Target, a DUF86 domain-containing protein: MSKRDWRLFLIDMLESIEKIESYISGVSRDGFLKDEKTKDAVVRNLEIIGEAANQIPEENRKRYNDVPWTQIVGLRNRLIHGYFVVDYEIVWNVISGELSDLKIRIKKILEREGL

Starting nanobody, numbered sequentially rather than by an antibody scheme: DVQLVESGGGLVHPGGSLRLSCAASGRTFFLGQMGWFRQAPGKDREFVAAILLADGSAYYADSVQGRFTISRDNDKNSVYLQMNSLKPEDTAVYYCAAIQSDEPVTDPSEFDYWGRGTQVTVSS

The two are predicted to dock like this:
């Protein structure tokens, strides 16, 4: 195994996306908003996605410029307003409507990198 | 998927000003940048300006540097092009465009989403 393999951070992102998808499988918007345990688990995994993207070196991120790396790295700050206030309406819109495209793009990078 | 709607075009005298707006809707959360291209009759679509949505960094074509200013309002999923000191050469249809990439690019073929355009005419 190489000394530092940035592709492990892509795998971390993909795994956290898949966890979120599992947690909300069959869950309505109103069900999500009322479920404090699921909300916490989702937010935790969104933070992991952002942190894993942040760990990928800039040179590697630039090779895959069709991915919105800056928006992903800033994910936590874009969802949290003020002192620990999370905008769960926006969280729901992201996880139910936008996260699947990101998953596809991460899978394409992994394929190009031989994984 | 992503829809872009321009507004604010019109007819103005040389030296005048206009402000264009572009509103994005649909799957906008991960958009990386938005910008403006223009096309005069019989010419190719050319880059005008773009802004990175995460940090507000802007970049411009040489022909508009110092006269045009691009800005953003992320809460409204909108970008604006303030066009000052307008010249007859600025006459064109102005198109809003967007991509998920946050790498600065000026080639129209790199942009995935396009509006229908708004006419800007600079004439005495």
């Amino acid at each position: 195994m190489s000394k530092r393999d940035w592709r492990l951070f892509l795998i971390d992102m993909l795994e956290s996306i898949e966890k979120i998808e599992s947690y909300i499988s069959g869950v309505s918007r109103d069900g999500f908003l009322k479920d404090e345990k699921t909300k916490d688990a989702v937010v935790r995994n969104l933070e992991i996605i952002g942190e894993a993207a942040n760990q990928i070196p800039e040179e590697n991120r630039k090779r895959y410029n069709d991915v919105p790396w800056t928006q992903i790295v800033g994910l936590r700050n874009r969802l949290i307003h003020g002192y620990f206030v999370v905008d769960y309406e926006i969280v729901w819109n992201v996880i139910s409507g936008e996260l699947s495209d990101l998953k596809i793009r991460i899978k394409k990078i992994l394929e190009r990198e031989g994984l | 998927d992503v829809q872009l709607v321009e507004s604010g075009g019109g007819l103005v005298h040389p030296g005048g000003s206009l402000r264009l707006s572009c509103a994005a809707s649909g799957r906008t959360f991960f958009l990386g940048q938005m910008g403006w291209f223009r096309q005069a009759p019989g010419k190719d679509r050319e880059f005008v300006a773009a802004i990175l949505l995460a940090d507000g960094s802007a970049y411009y074509a040489d022909s508009v540097q110092g006269r045009f200013t691009i800005s953003r309002d992320n809460d409204k999923n909108s970008v604006y092009l303030q066009m000052n000191s307008l010249k007859p050469e600025d006459t064109a249809v102005y198109y809003c465009a967007a991509i998920q990439s946050d790498e600065p690019v000026t080639d129209p073929s790199e942009f995935d989403y396009w509006g229908r355009g708004t006419q800007v005419t600079v004439s005495s």

All structures and binding effects described here are computed predictions, not measurements.

## Candidate 1

With R27->Q, the binder is predicted to hold the target about as tightly as before. In CDR1, arginine and glutamine both hydrogen-bond to the backbone of target G97 and rest against target E98. A long polar side chain seems sufficient in this pose, charged or not. The starting design remains the incumbent.

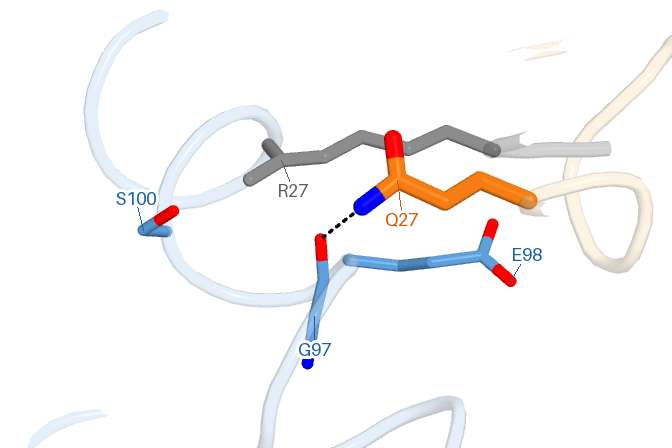
R27->Q beside target G97, E98 and S100, with the old side chain gray, the new one orange and target residues blue. Dashes in these pictures mark polar contacts in a single prediction; the text counts only contacts that most of the models share.

## Candidate 2

If L53->E/S101->D goes ahead, the incumbent is expected to remain the better binder. In the incumbent, L53 of CDR2 grazes target Q71, and S101 of CDR3 hydrogen-bonds to the backbone of target N65. The candidate cannot be placed reliably on the target. An acid near target D66 could be unfavorable, but neither substitution is tested alone, and both are dropped.

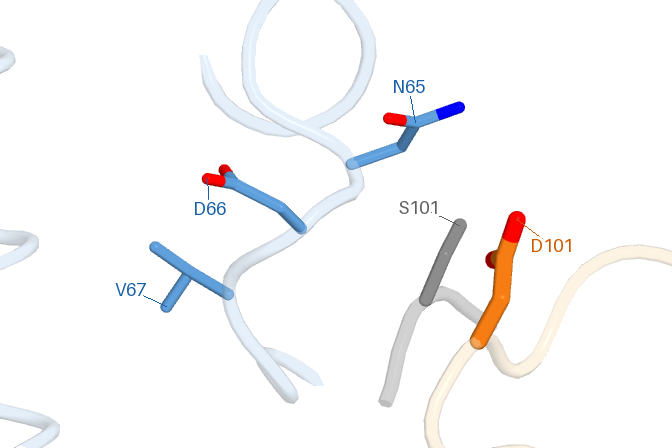
S101->D with target N65, D66 and V67.

## Candidate 3

Relative to the incumbent, E103->R is predicted to bind about the same. Either side chain at this CDR3 position lies against target N65, while binder F30 gains a contact with target L75. Tolerance of a charge reversal suggests that charge matters little here in this pose. The incumbent stays.

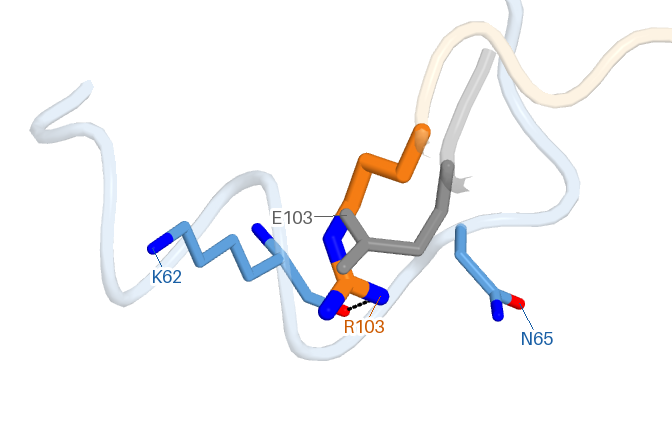
E103->R with target K62 and N65.

## Candidate 4

The predicted effect of L31->F/S101->P on binding, judged against the incumbent, is a reduction. Binder L31, in CDR1, hydrogen-bonds through its backbone to target Q71, and binder S101 bonds to the backbone of target N65. The candidate's binding mode is uncertain. Proline removes a hydroxyl and constrains the loop, while phenylalanine needs more room, so either could be responsible. Neither is kept.

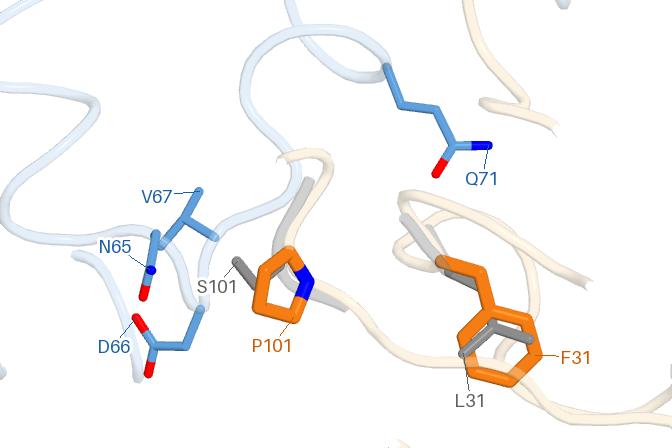
L31->F/S101->P with target N65, D66, V67 and Q71.

## Candidate 5

The binder is altered by F29->H/E103->D, and its predicted grip is loosened. In the incumbent, F29 of CDR1 nestles among target L75, R78, L79, I90, V94 and E98, and E103 touches target N65. No dependable pose emerges for the candidate. Polar histidine plausibly suits that largely hydrophobic patch poorly, although the shorter acid at 103 may also contribute. The pair is discarded.

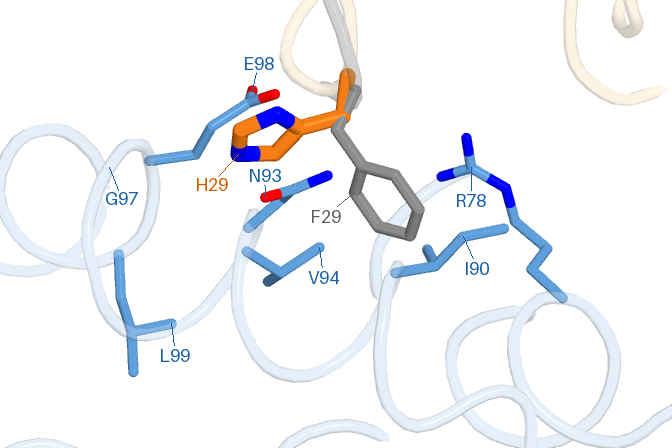
F29->H, laid onto the incumbent's pose, with target R78, I90, N93, V94, G97, E98 and L99.

## Candidate 6

With F30->I/Q100->I/E103->R, the binder is predicted to bind far more tightly. The pose shifts. In CDR1, F30 contacts target P68, I72, V94 and E98, whereas I30 sits against I90 and V94, keeping the backbone hydrogen bond to E98. In CDR3, I100 trades glutamine's hydrogen bonds with target D101 and R105 for packing against R105, and still touches P68. Binder R103 only brushes target N65.

Binder R27 exchanges its bond to target G97 for a salt bridge with target D101, binder T28 engages target N93, and binder F29 loses its packing against target L75 and R78. Since E103->R alone is predicted to be neutral, the isoleucines probably matter, but their shares cannot be separated. All three substitutions enter the new incumbent.

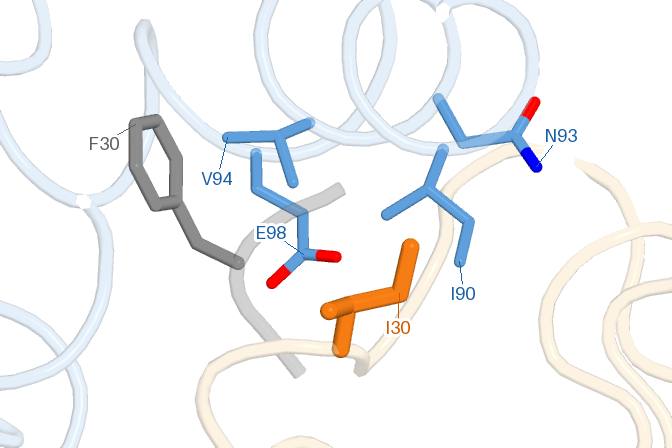
F30->I, with the old binder laid onto the new pose, beside target I90, N93, V94 and E98.

## Candidate 7

If D55->Y goes ahead, the incumbent is expected to remain the stronger binder. D55, in CDR2, scarcely reaches target Q71 and R78. Tyrosine lies against target T70 and G74 and hydrogen-bonds to their backbones, but binder D75 now approaches the like-charged target E89. That repulsion may offset the gains; additional contacts need not mean a better interface. D55 stays.

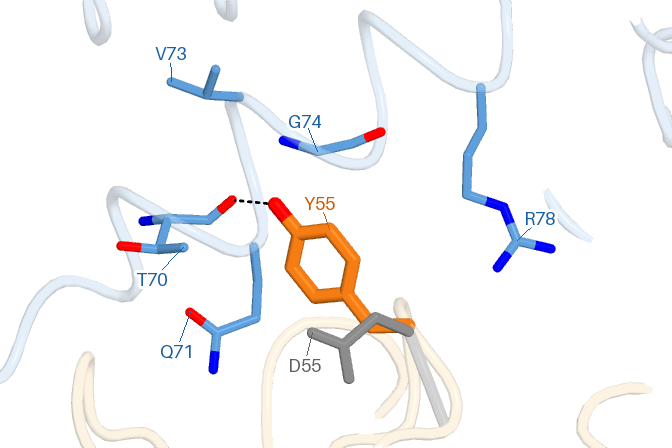
D55->Y with target T70, Q71, V73, G74 and R78.

## Candidate 8

Relative to the incumbent, A54->L is predicted to bind better. In the shifted pose, this CDR2 alanine touches target Q71 and hydrogen-bonds through its backbone to target R78. Leucine keeps these interactions and also packs against target L75 and R78. It likely covers nonpolar helix surface that a methyl group cannot reach. This candidate becomes the incumbent.

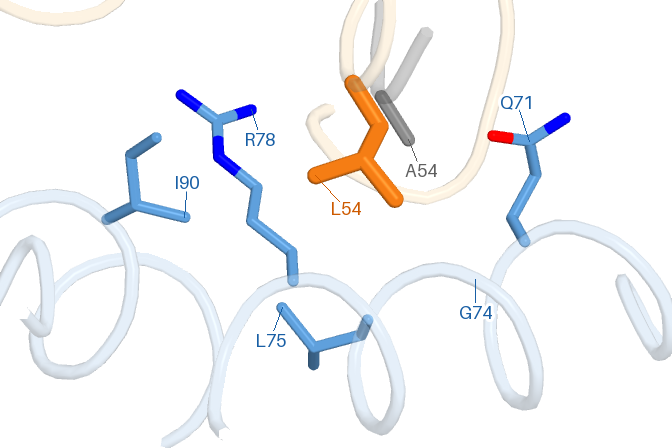
A54->L with target Q71, G74, L75, R78 and I90.

## Candidate 9

The computed effect of L52->K/S57->D/I99->R on binding is a reduction. These new charges find little to pair with. In CDR2, K52 skims target T70 and Q71, much as leucine skims Q71, and position 57 stays clear of the target. In CDR3, R99 only just reaches target N65. Binder D102 gains contact with target Q71 but loses its backbone bond to N65, and binder I100 leaves target P68. This disturbance of CDR3 may explain the loss, and the incumbent stands.

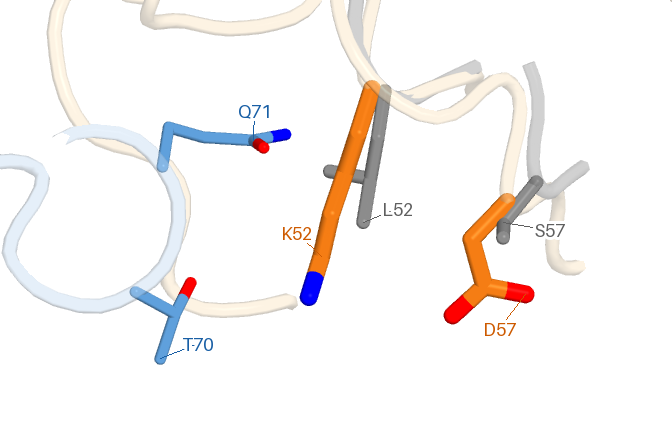
L52->K/S57->D with target T70 and Q71.

## Candidate 10

The binder is altered by L54->Y/S101->D/D102->E, and its modelled grip is greatly loosened. The incumbent's D102 is closely fitted, hydrogen-bonding to target T70 and the backbones of N65, W69 and T70, while S101 makes only glancing contact. The candidate has no trustworthy pose. Glutamate may be too long for that network, or tyrosine too bulky for leucine's place beside target L75. All three substitutions are dropped.

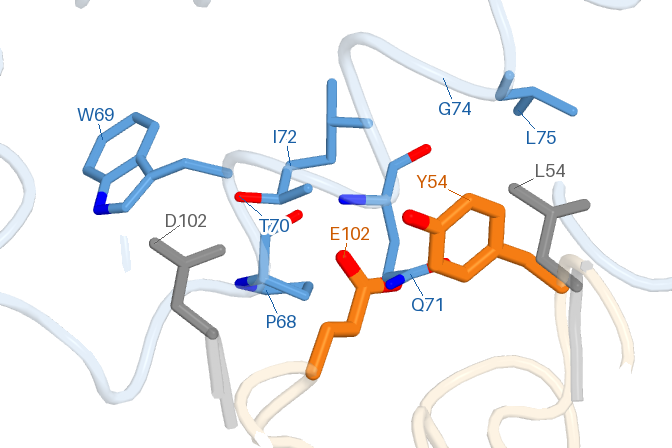
D102->E/L54->Y, laid onto the incumbent's pose, with target P68, W69, T70, Q71, I72, G74 and L75.

## Candidate 11

With I99->R/E110->N, the binder is predicted to bind much more tightly. Neither CDR3 position contacts the target consistently, before or after. Elsewhere, binder L52, L54 and I100 gain packing against target Q71, G74 and E98, respectively, while binder T28 and L31 lose some contacts.

The contacts do not explain so large a gain. Loop shape may change, or a more positive binder may suit the nearby target acids. I99->R also appears in candidate 9, which fares worse, so it is no guarantee of improvement. Both substitutions join the incumbent.

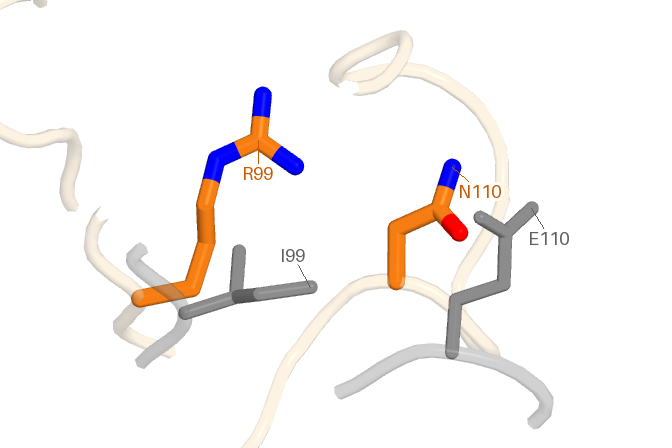
I99->R/E110->N, with no target residue close enough to be drawn.

## Candidate 12

If T28->Q goes ahead, the incumbent is expected to remain the better binder. T28, in CDR1, leans on target N93 and hydrogen-bonds to target E98. Glutamine keeps only the N93 contact, and neighboring F29 loses its backbone bond to E98. The short hydroxyl side chain seems better placed to secure the loop around this glutamate, and T28 stays.

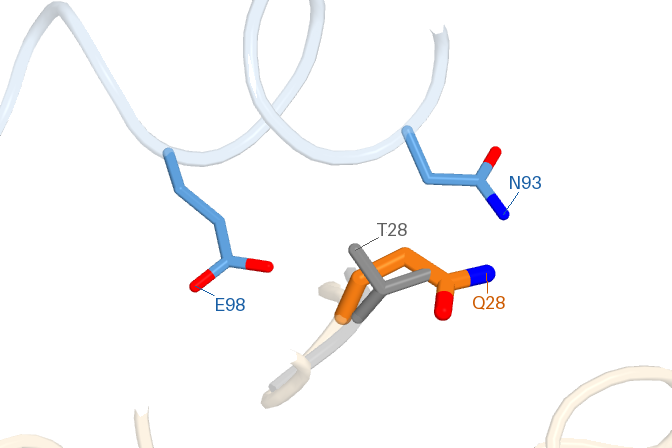
T28->Q with target N93 and E98.

## Candidate 13

Relative to the incumbent, S57->D/I100->R/R103->E is predicted to bind far worse. Binder position 57 remains out of contact. R100 forms a salt bridge with target E98 and engages R105, but gives up isoleucine's packing against P68. The incumbent's R103 lies along target N65 and D66; glutamate retains a hydrogen bond to N65 but loses the packing and backbone pairing. Binder I30 also leaves target I90. The salt bridge apparently cannot repay these losses, though no single substitution is isolated. None is kept.

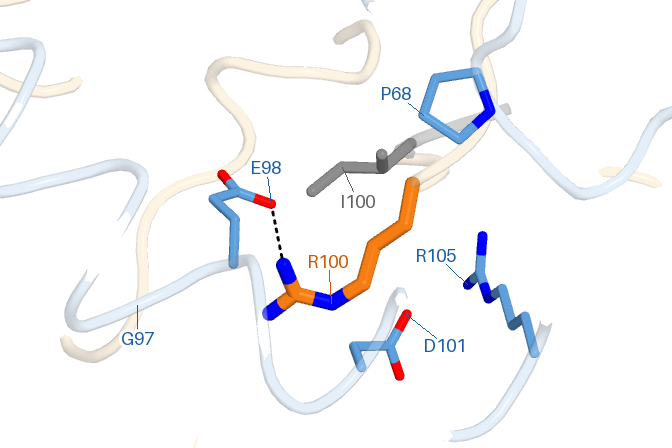
I100->R with target P68, G97, E98, D101 and R105.

## Candidate 14

The predicted effect of F29->Y/L54->I/D102->G on binding is a large reduction. In the incumbent, F29 bonds through its backbone to target E98, L54 covers target G74, L75 and R78, and D102 secures the stretch around target T70. The candidate's placement is unresolved. Glycine removes the carboxylate entirely, a plausible cause, but isoleucine's different branching or the added hydroxyl could also interfere. The incumbent is retained.

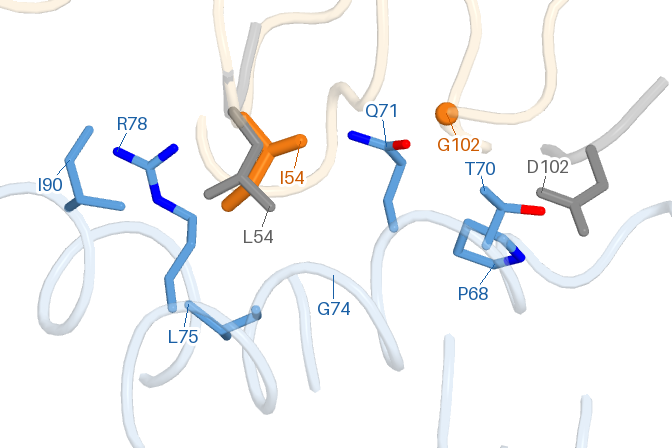
D102->G/L54->I, laid onto the incumbent's pose, with target P68, T70, Q71, G74, L75, R78 and I90.

## Candidate 15

The binder is altered by I30->L, and its computed grip is loosened. Leucine still meets target I90 and V94 and keeps the backbone bond to E98, but its packing moves from E98 to N93. The salt bridge between binder R27 and target D101 disappears. Because the two side chains are isomers, shape is the likely cause: isoleucine seems to seat CDR1 better. I30 stays.

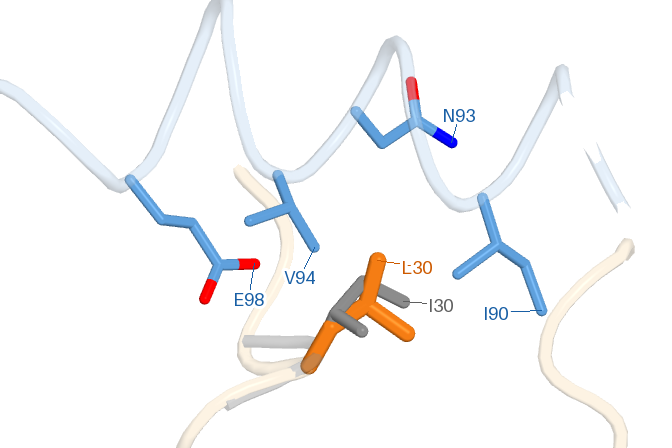
I30->L with target I90, N93, V94 and E98.

## Candidate 16

With S101->T/D102->Y, the binder is predicted to bind far less tightly. Binder S101 rests against target D66, beside the hydrogen-bond network of binder D102. The candidate cannot be positioned with any certainty. An aromatic ring is unlikely to reproduce aspartate's bonds, although threonine's contribution is unknown. Both substitutions are dropped.

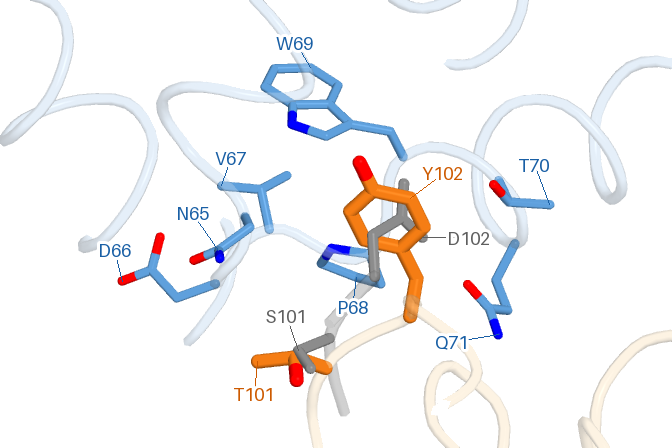
D102->Y/S101->T with target N65, D66, V67, P68, W69, T70 and Q71.

## What the predictions favor

The best design is candidate 11, which carries F30->I/A54->L/I99->R/Q100->I/E103->R/E110->N. It has a confidently modelled interface and is predicted to bind far better than the starting nanobody.

Final sequence: DVQLVESGGGLVHPGGSLRLSCAASGRTFILGQMGWFRQAPGKDREFVAAILLLDGSAYYADSVQGRFTISRDNDKNSVYLQMNSLKPEDTAVYYCAARISDRPVTDPSNFDYWGRGTQVTVSS

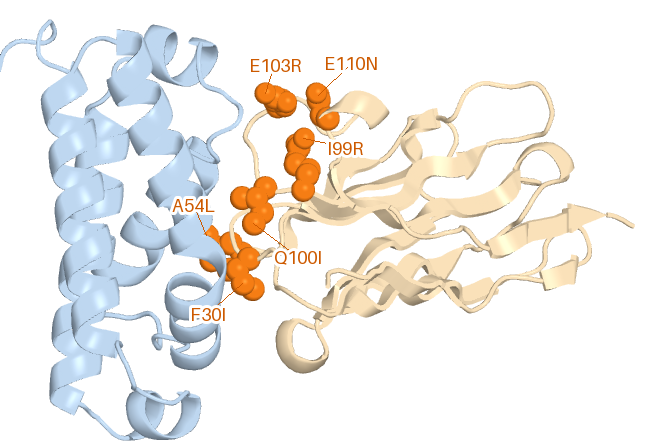
The final complex, with the target pale blue, the binder pale orange and side chains that differ from the start as orange spheres.

The predictions favor aliphatic side chains against the target's helices: isoleucine at binder 30 for target I90 and V94, leucine at 54 for G74, L75 and R78, and isoleucine at 100 for P68 and E98. The evidence is most direct at 30 and 54, where single substitutions are compared.

Polar contacts appear to hold these in register. Target E98 bonds to binder T28 and the backbone of residues 29 to 31, while target D101 pairs with binder R27. The target stretch from N65 to T70 suits a short acid at binder 102, with R103 alongside. R99 and N110 are favored together without direct contact.

The predictions argue against lengthening T28, changing the branching of I30 and placing tyrosine at 55. Every candidate that replaces binder S101 or D102 also fares worse, although always with other substitutions present. Trading a fitted nonpolar contact for a salt bridge deserves similar caution.